The target is a DUF6457 domain-containing protein from Corynebacterium.

Target sequence: MGDFEKWLREASEAVGVDYEVLEPRINDLLDLTKHVAHGPSRPAAPLTAFLVGVSAGKASGSNEEMSAKALESIKSLVSIIEEKYPAAEE

Starting antibody Fv, numbered sequentially along each chain: VH: QVQLLESGGGLVQPGGSLRLSCAASGFTFSDYAMSWVRQAPGKGLEWVSGIQVYEGTTYYADSVKGRFTISRDNSKNTLYLQMNSLRAEDTAVYYCARNRPYSSSFTLLAYWGQGTLVTVSS VL: QSVLTQPPSASGTPGQRVTISCSGSSSNIKIDIDSWYQQLPGTAPKLLIYKNNKRASGVPDRFSGSKSGTSASLAISGLQSEDEADYYCSAQDVSTNLAVFGGGTKLTVL

Modelled complex:
């Protein structure tokens, strides 16, 4: 287990959130931070991720439901960013 | 312009091994998630394996898990698929595909190669 | 067989509107259908629609996607003879991040 995963498991335990909420969303969150950094601004990236976490926590209590809500929020925010800050042609 | 060129296909006996390569050009290879997708003759598409950009995490369809290994060499701009313990049902055209920018979901396959044929036959 | 169900075939005449459906199990909230691919005979697949309703670069406006619950739909308006192809939906299993394709729909233009 690498330091990246080891830290995230430790952080999850410390804040009382099951790692299973985070694990399937890690790449989605990293995508979101790239979109924010290259669109609105780099300092907004961690703040936007915080909003996703709060939104997910307002869902019902299951790990699957919180993780799914996080994915929905990420997709919505990426869509807004792509519309307002279109990337260079792929 | 984005180009993906698969190679390494051919005829192999059941239980054999084969290594596919996908040479990439026209983009910063290390910035993109990549996939292998296969299509058996006369059949539909099957996503086989993917590799992420951030931590390089690899993913496999259940049909190939434990037998196939996806890897990439960013210094050579090349994606690989090592196929071991091949079976007749692995016979297919294998496509290399690249994700959209800033996108890790393997449903977002924006560019595809022309494919390389693998035939597994006694 | 596939966790995503598409009709095996569809047909229409030039100028018509055709829809192709894609559905996952109603009880499987882990499957997120979001993209469509076109495969012309003898060619590699091409991304048509991503993120439910966004057209890939170079795709004409007569192609559109929509989604409701566990089902998605590809619509082709103003059908043309060059639209004769196989069409595949694709979904992510949001818990494992694996991708899956639907079984495909062969569209015939009459």
């Amino acid at each position: 287990m690498g330091d990246f995963e080891k830290w995230l498991r430790e952080a999850s335990e410390a804040v009382g959130v099951d790692y299973e909420v985070l694990e399937p969303r890690i790449n989605d969150l990293l995508d979101l931070t790239k979109h924010v950094a290259h669109g609105p601004s780099r300092p907004a990236a961690p703040l936007t991720a915080f909003l996703v976490g709060v939104s997910a926590g307002k869902a019902s209590g299951s790990n699957e439901e919180m993780s799914a809500k996080a994915l929905e929020s990420i997709k919505s925010l990426v869509s807004i960013i792509e519309e307002k800050y279109p990337a260079a042609e792929e | 312009q984005v180009q993906l060129l698969e190679s390494g296909g051919g005829l192999v006996q059941p239980g054999g091994s084969l290594r596919l390569s996908c040479a990439a050009s026209g983009f910063t290879f290390s910035d993109y998630a990549m996939s292998w997708v296969r299509q058996a003759p006369g059949k539909g598409l099957e996503w086989v394996s993917g590799i992420q950009v951030y931590e390089g995490t690899t993913y496999y369809a259940d049909s190939v898990k434990g037998r196939f290994t996806i890897s990439r060499d960013n210094s050579k701009n090349t994606l690989y698929l090592q196929m071991n313990s091949l079976r007749a049902e692995d016979t297919a055209v294998y496509y290399c595909a690249r994700n959209r920018p800033y996108s890790s979901s393997f449903t977002l396959l924006a560019y595809w190669g022309q494919g390389t044929l693998v035939t597994v036959s006694s | 067989q596939s966790v995503l169900t598409q009709p095996p075939s569809a047909s229409g005449t030039p100028g018509q509107r055709v829809t192709i459906s894609c559905s996952g199990s109603s009880s499987n909230i882990k499957i997120d259908i979001d993209s469509w691919y076109q495969q012309l005979p003898g060619t590699a697949p091409k991304l048509l629609i991503y993120k439910n309703n966004k057209r890939a670069s170079g795709v004409p406006d007569r192609f559109s996607g929509s989604k409701s619950g566990t089902s998605a739909s590809l619509a082709i308006s103003g059908l043309q003879s060059e639209d004769e192809a196989d069409y595949y939906c694709s979904a992510q299993d949001v818990s494992t991040n694996l991708a899956v394709f639907g079984g495909g729909t062969k569209l015939t233009v009459l």

Every binding outcome here is a prediction drawn from computed structures of the complex, and nothing is measured.

The first trial makes H:Y54->R/H:S104->E (H: and L: mark the binder's heavy and light chains, and target residues have no prefix). Compared with the parent sequence, meaning the best design so far, it produces far looser predicted binding. In the parent, H:Y54 of CDR-H2 lies against N27, L30, D31 and K34, with hydrogen bonds to D31 and the backbone of L30. H:S104 of CDR-H3 touches N27 and also hydrogen-bonds to D31. The variant cannot be placed reliably on the target. A glutamate beside the acidic D31 is a plausible cause, but so is the loss of the ring.

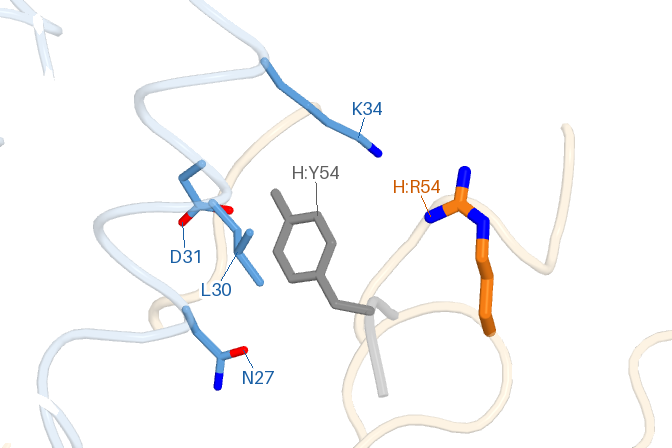
H:Y54->R near N27, L30, D31 and K34, with the variant overlaid on the parent's pose, the old side chain gray, the new one orange and target residues blue. The close-ups each come from a single predicted structure, whose polar contacts are dashed; the text counts only contacts that most of the models share.

Here H:Y59->R/H:P101->S is examined, and predicted binding is greatly diminished. In the parent, H:Y59 of CDR-H2 hydrogen-bonds to N27, and H:P101 of CDR-H3 rests against E90. The variant has no dependable docked structure. Losing the hydrogen bond or the proline's stiffening of the loop could be responsible.

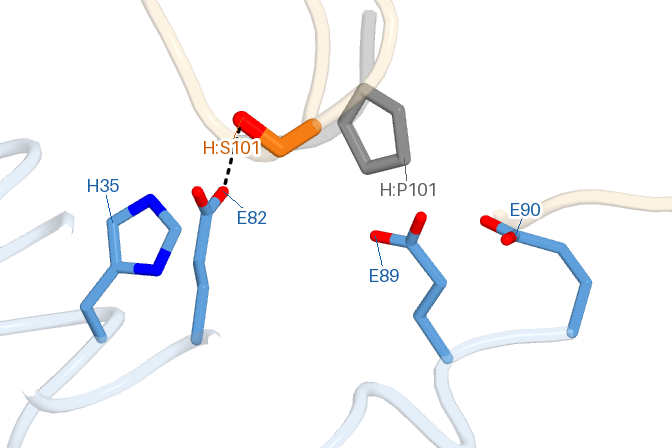
H:P101->S with H35, E82, E89 and E90.

If L:K54->T is made, binding is expected to be comparable. This CDR-L2 lysine only grazes E82, and threonine makes no lasting contact, so the position seems to contribute little. The parent sequence stays.

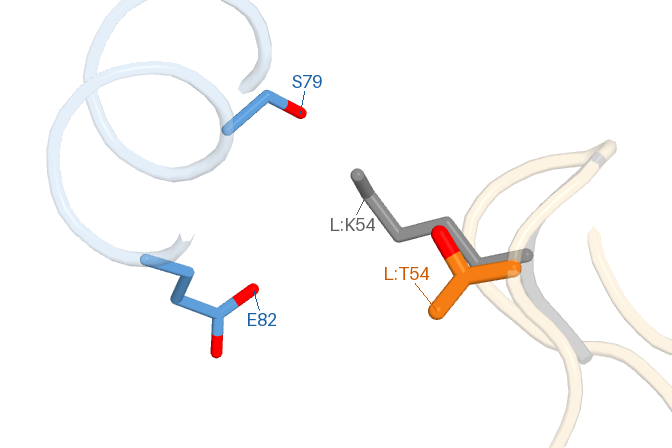
L:K54->T with S79 and E82.

Modeled engagement of the target by the H:S104->H/H:A110->Y variant wanes sharply, and no clear binding mode emerges. Both sites are in CDR-H3, but only H:S104 steadily touches the target in the parent. Histidine may be too large for the serine's place beside N27 and D31, although the new tyrosine could also disturb the loop.

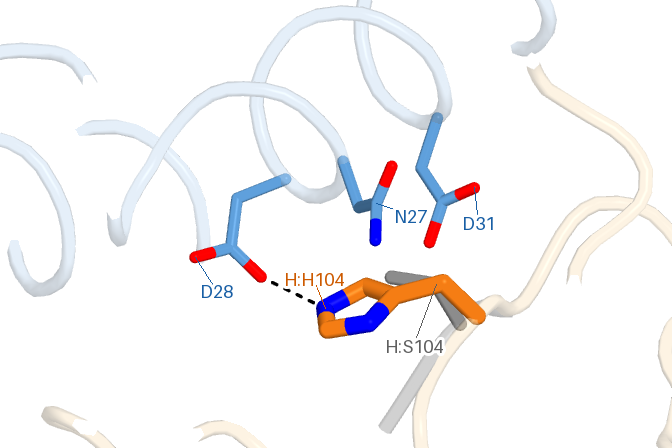
H:S104->H with N27, D28 and D31.

Of the parent sequence and the H:Y54->S/H:S104->D variant, the better predicted binder is the parent, by far. The variant's placement is uncertain, so the explanation rests on chemistry. Serine cannot cover the helix surface that H:Y54 covers, and aspartate would replace a hydrogen-bond donor to D31 with a like charge.

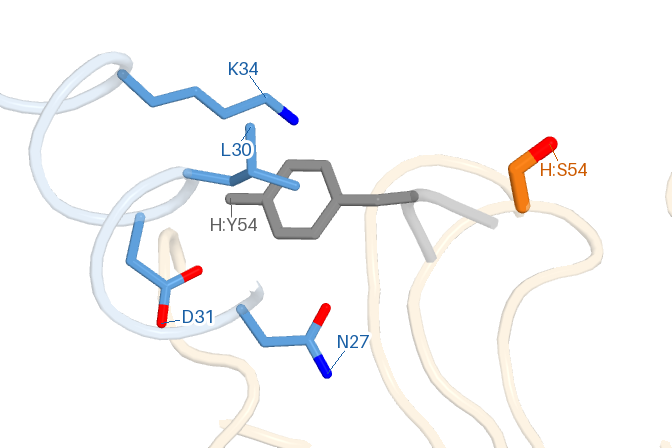
H:Y54->S, overlaid on the parent's pose, with N27, L30, D31 and K34.

H:E55->D/H:Y111->D, compared with the parent sequence, produces much looser predicted binding. In the parent, H:E55 of CDR-H2 leans on F4, and H:Y111 of CDR-H3 on E90. The variant finds no convincing fit. The shorter side chain may fall short of F4, and an aspartate next to E90 would probably be repelled.

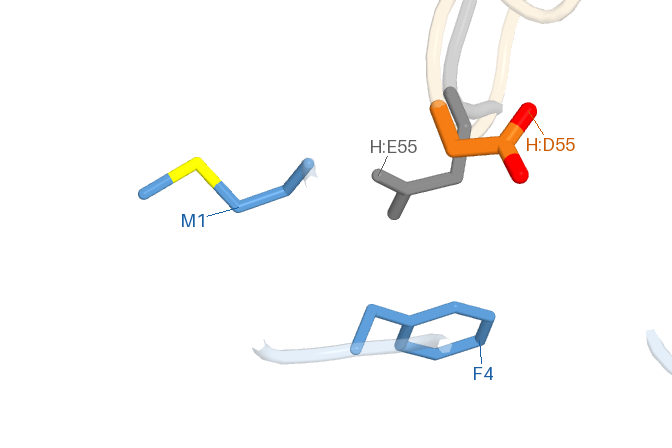
H:E55->D with M1 and F4.

Here L:K51->R is examined, and predicted binding is enhanced. This CDR-L2 residue keeps its salt bridge to E82 and now also lies against V78, while L:D34 gains a salt bridge to K75. Arginine's longer reach and flat guanidinium group seem to add packing without sacrificing the charge pair. The variant becomes the parent sequence.

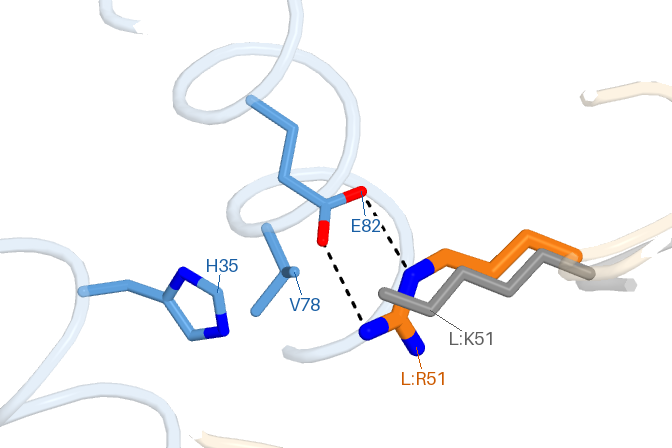
L:K51->R with H35, V78 and E82.

If H:R98->T/L:N97->Y is made, binding is expected to be much poorer. H:R98 of CDR-H3 has no stable target contact in the current parent, whereas L:N97 of CDR-L3 hydrogen-bonds to R25 and the backbone of P24. A bulky tyrosine might break those bonds, but the variant's modeled complex is unreliable, and an effect of H:R98 on loop shape remains possible.

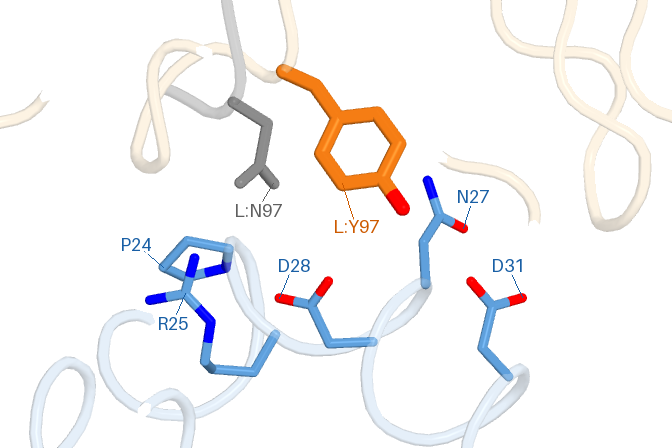
L:N97->Y with P24, R25, N27 and D28.

Predicted engagement by the H:F27->R/H:S104->L variant falls steeply, leaving no well-defined complex. Leucine lacks the hydroxyl that H:S104 offers D31. H:F27 of CDR-H1 makes no sustained target contact, but a phenylalanine here commonly supports the loop's fold, so either mutation could do the damage.

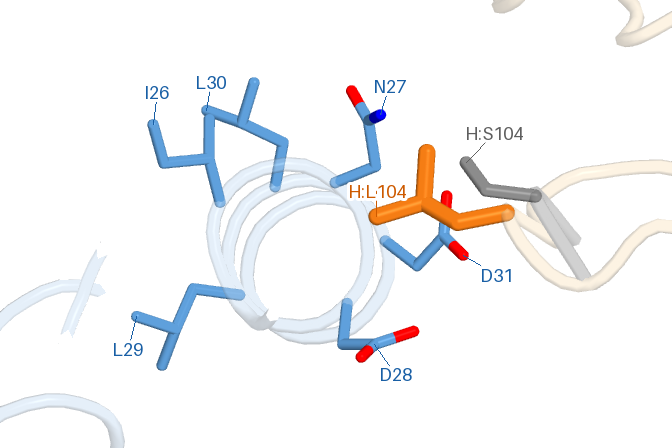
H:S104->L, overlaid on the parent's pose, with the target stretch from I26 to D31.

Between the parent sequence and the L:D34->E/L:Q92->R variant, the better predicted binder is the variant. In CDR-L1, L:E34 preserves the aspartate's salt bridge to K75. In CDR-L3, L:Q92 only brushes R25, D28 and L71, whereas L:R92 forms a salt bridge with D28. The benefits apparently outweigh the approach of like charges, L:R92 to R25 and the framework residue L:K67 to K75. Both mutations are carried forward, with their separate contributions unresolved.

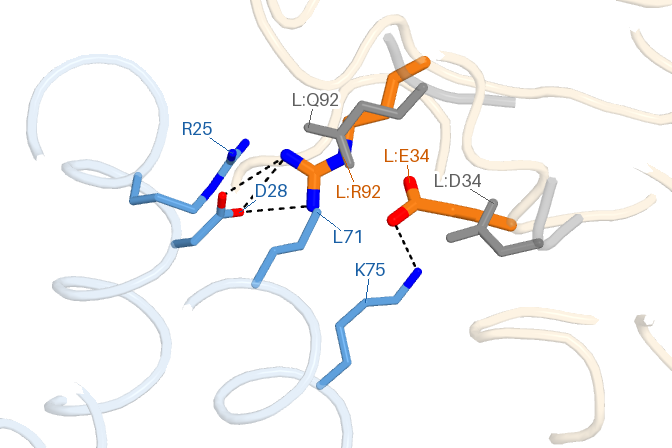
L:D34->E/L:Q92->R with R25, D28, L71 and K75.

H:Y54->Q/L:N97->E, set against the parent sequence, produces looser predicted binding. Glutamine holds none of the tyrosine's contacts, and its neighbors let go too, H:Q52 from N27 and H:Q52's loopmate H:E55 from F4. L:E97 trades a hydrogen bond to the P24 backbone for a salt bridge with R25, but it also sits near the acidic D28. That bridge and added packing of L:R51 against E82 appear too little to offset the costs.

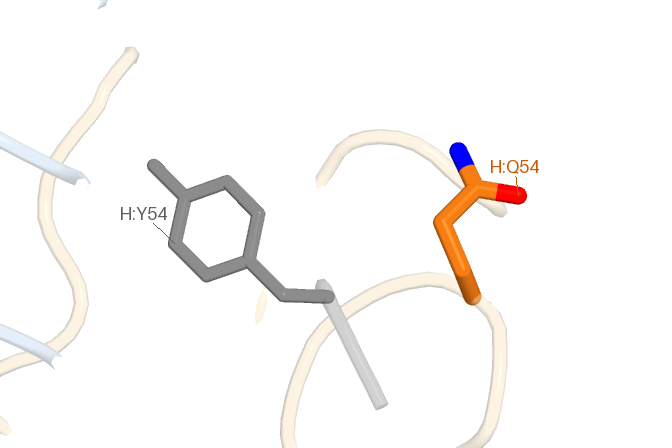
H:Y54->Q, with the parent binder overlaid on the variant's pose.

Here H:P101->Y/L:K30->R is examined, and the pair enhances predicted binding. The proline only skims H35 in this parent, while tyrosine reaches across H35, A87 and E90 and hydrogen-bonds to E82. In CDR-L1, L:R30 turns a glancing contact with E64 into a salt bridge. Elsewhere L:R92 settles against L71, and L:R51 loses its contact with V78. Both larger side chains seem to close gaps, and both enter the parent sequence.

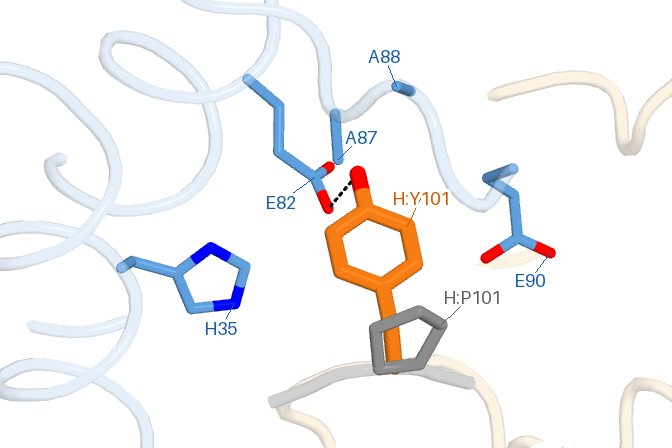
H:P101->Y with H35, E82, A87 and E90.

If H:D31->E/L:R92->N is made, binding is expected to be far poorer. Neither new residue keeps hold of the target. H:D31 of CDR-H1 has only a marginal contact with K34 to lose, but L:R92 gives up its D28 salt bridge and its packing against L71. The arginine is therefore the likelier cause, even though removing it takes a positive charge away from R25 and K75.

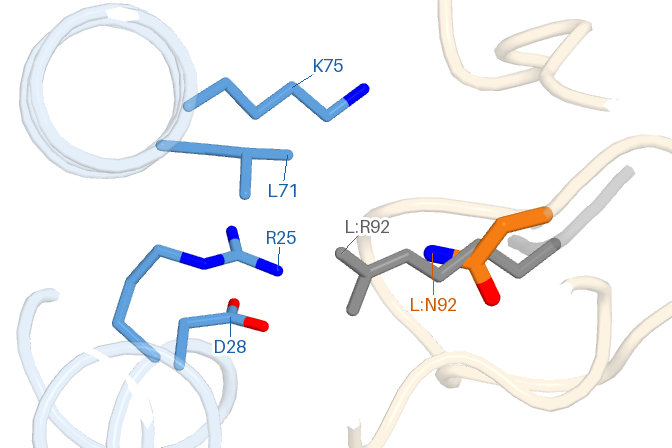
L:R92->N with R25, D28, L71 and K75.

Modeled engagement by the H:Y102->F/L:V94->M variant intensifies. In CDR-H3, phenylalanine retains the tyrosine's contacts with K34, H35 and H38, including the hydrogen bond from its own backbone to H35, so the hydroxyl looks dispensable. In CDR-L3, methionine keeps the backbone hydrogen bond to R25 and extends the nonpolar contact from L71 to A68. That wider contact may explain the gain, though neither mutation is tested alone. Both are kept.

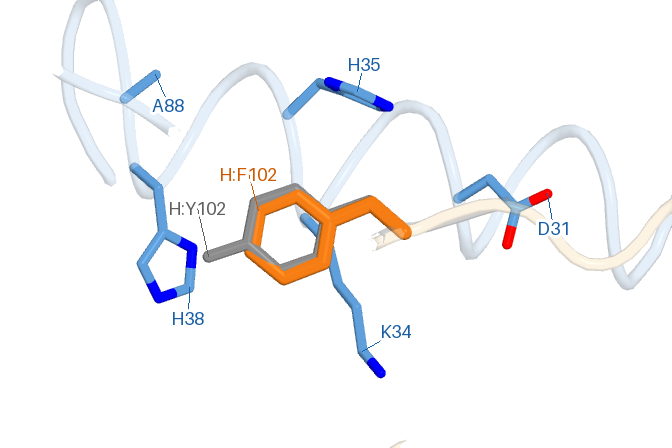
H:Y102->F with K34, H35 and H38.

Of the parent sequence and the H:Y54->F variant, neither is clearly the better predicted binder. Phenylalanine loses the hydrogen bonds to L30 and D31 and shifts toward a hydrophobic patch of F4, I26 and L30. The new packing presumably compensates, which suggests that an aromatic ring matters more here than a hydroxyl. The parent keeps its tyrosine.

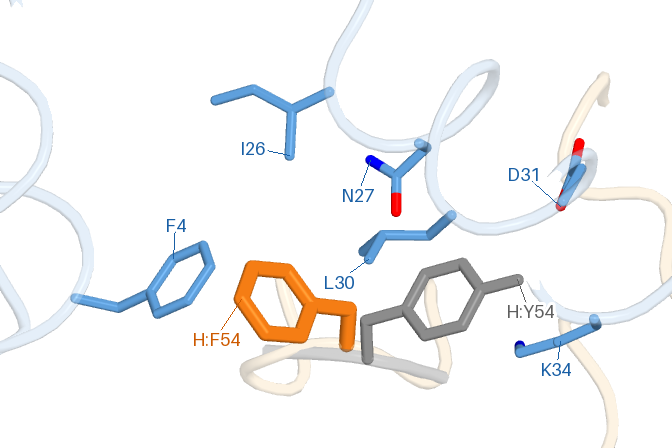
H:Y54->F with F4, I26, N27, L30, D31 and K34.

H:V53->P, compared with the parent sequence, produces looser predicted binding. This CDR-H2 valine hardly reaches K34, and proline makes no steady contact. The larger change is next door, where H:Y54 loses its packing against N27 and L30 and its hydrogen bond to the L30 backbone. Proline probably reshapes the loop that presents the ring, and a new salt bridge from H:R100 to E90 does not make up for it.

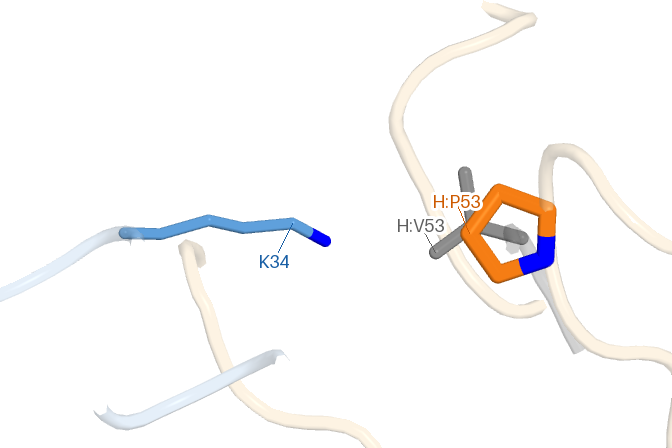
H:V53->P with K34.

Here H:E55->Q/L:L98->V is examined, and predicted binding improves. Glutamine rests against F4 just as glutamate does, and neither leucine nor valine at the CDR-L3 site steadily touches the target. The contacts do not explain the gain, though shedding a charge beside a hydrophobic ring could help. Both mutations are retained.

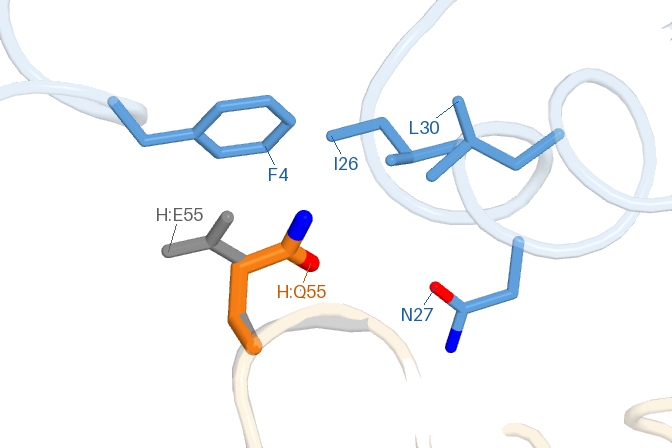
H:E55->Q with F4, I26, N27 and L30.

This variant is the best design overall and is predicted to bind far better than the starting antibody, in a confidently modeled complex. It carries H:E55->Q/H:P101->Y/H:Y102->F on the heavy chain and L:K30->R/L:D34->E/L:K51->R/L:Q92->R/L:V94->M/L:L98->V on the light chain.

Final sequence: VH: QVQLLESGGGLVQPGGSLRLSCAASGFTFSDYAMSWVRQAPGKGLEWVSGIQVYQGTTYYADSVKGRFTISRDNSKNTLYLQMNSLRAEDTAVYYCARNRYFSSSFTLLAYWGQGTLVTVSS VL: QSVLTQPPSASGTPGQRVTISCSGSSSNIRIDIESWYQQLPGTAPKLLIYRNNKRASGVPDRFSGSKSGTSASLAISGLQSEDEADYYCSARDMSTNVAVFGGGTKLTVL

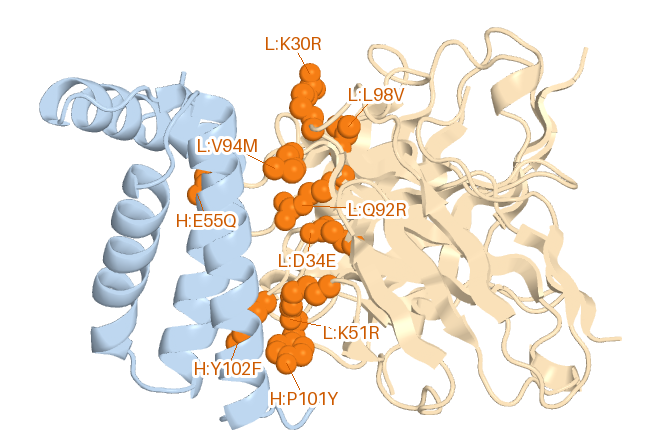
The final complex, with the target pale blue, the binder pale orange and side chains that differ from the start shown as orange spheres.

The predictions favor a binder that grips two helical stretches of this target with different chemistry. Along N27 to H38, they favor aromatic rings at H:54 and H:102, a small hydrogen-bonding serine at H:104 facing D31, and neutral glutamines at H:52 and H:55 against N27 and the nearby F4. Along K75 to E82, they favor complementary charges, with acids at L:32 and L:34 for K75 and arginine at L:51 for E82. Between these stretches, the best design uses arginine at L:92 for D28 and L71, methionine at L:94 for A68 and L71, and asparagine at L:97 for P24 and R25. Toward the acidic tail, H:Y101 supplies packing, H:R98 and H:R100 pair with E89 and E90, and H:Y32 hydrogen-bonds to E89.

The predictions disfavor proline at H:53. They also argue against bulky or acidic residues at H:104, nonaromatic residues at H:54, an acid at H:111, and replacing L:R92 or L:N97, although these warnings come from paired mutations and are less certain individually. The favored changes mostly preserve existing hydrogen bonds and charge pairs while reaching a little more of the target's surface.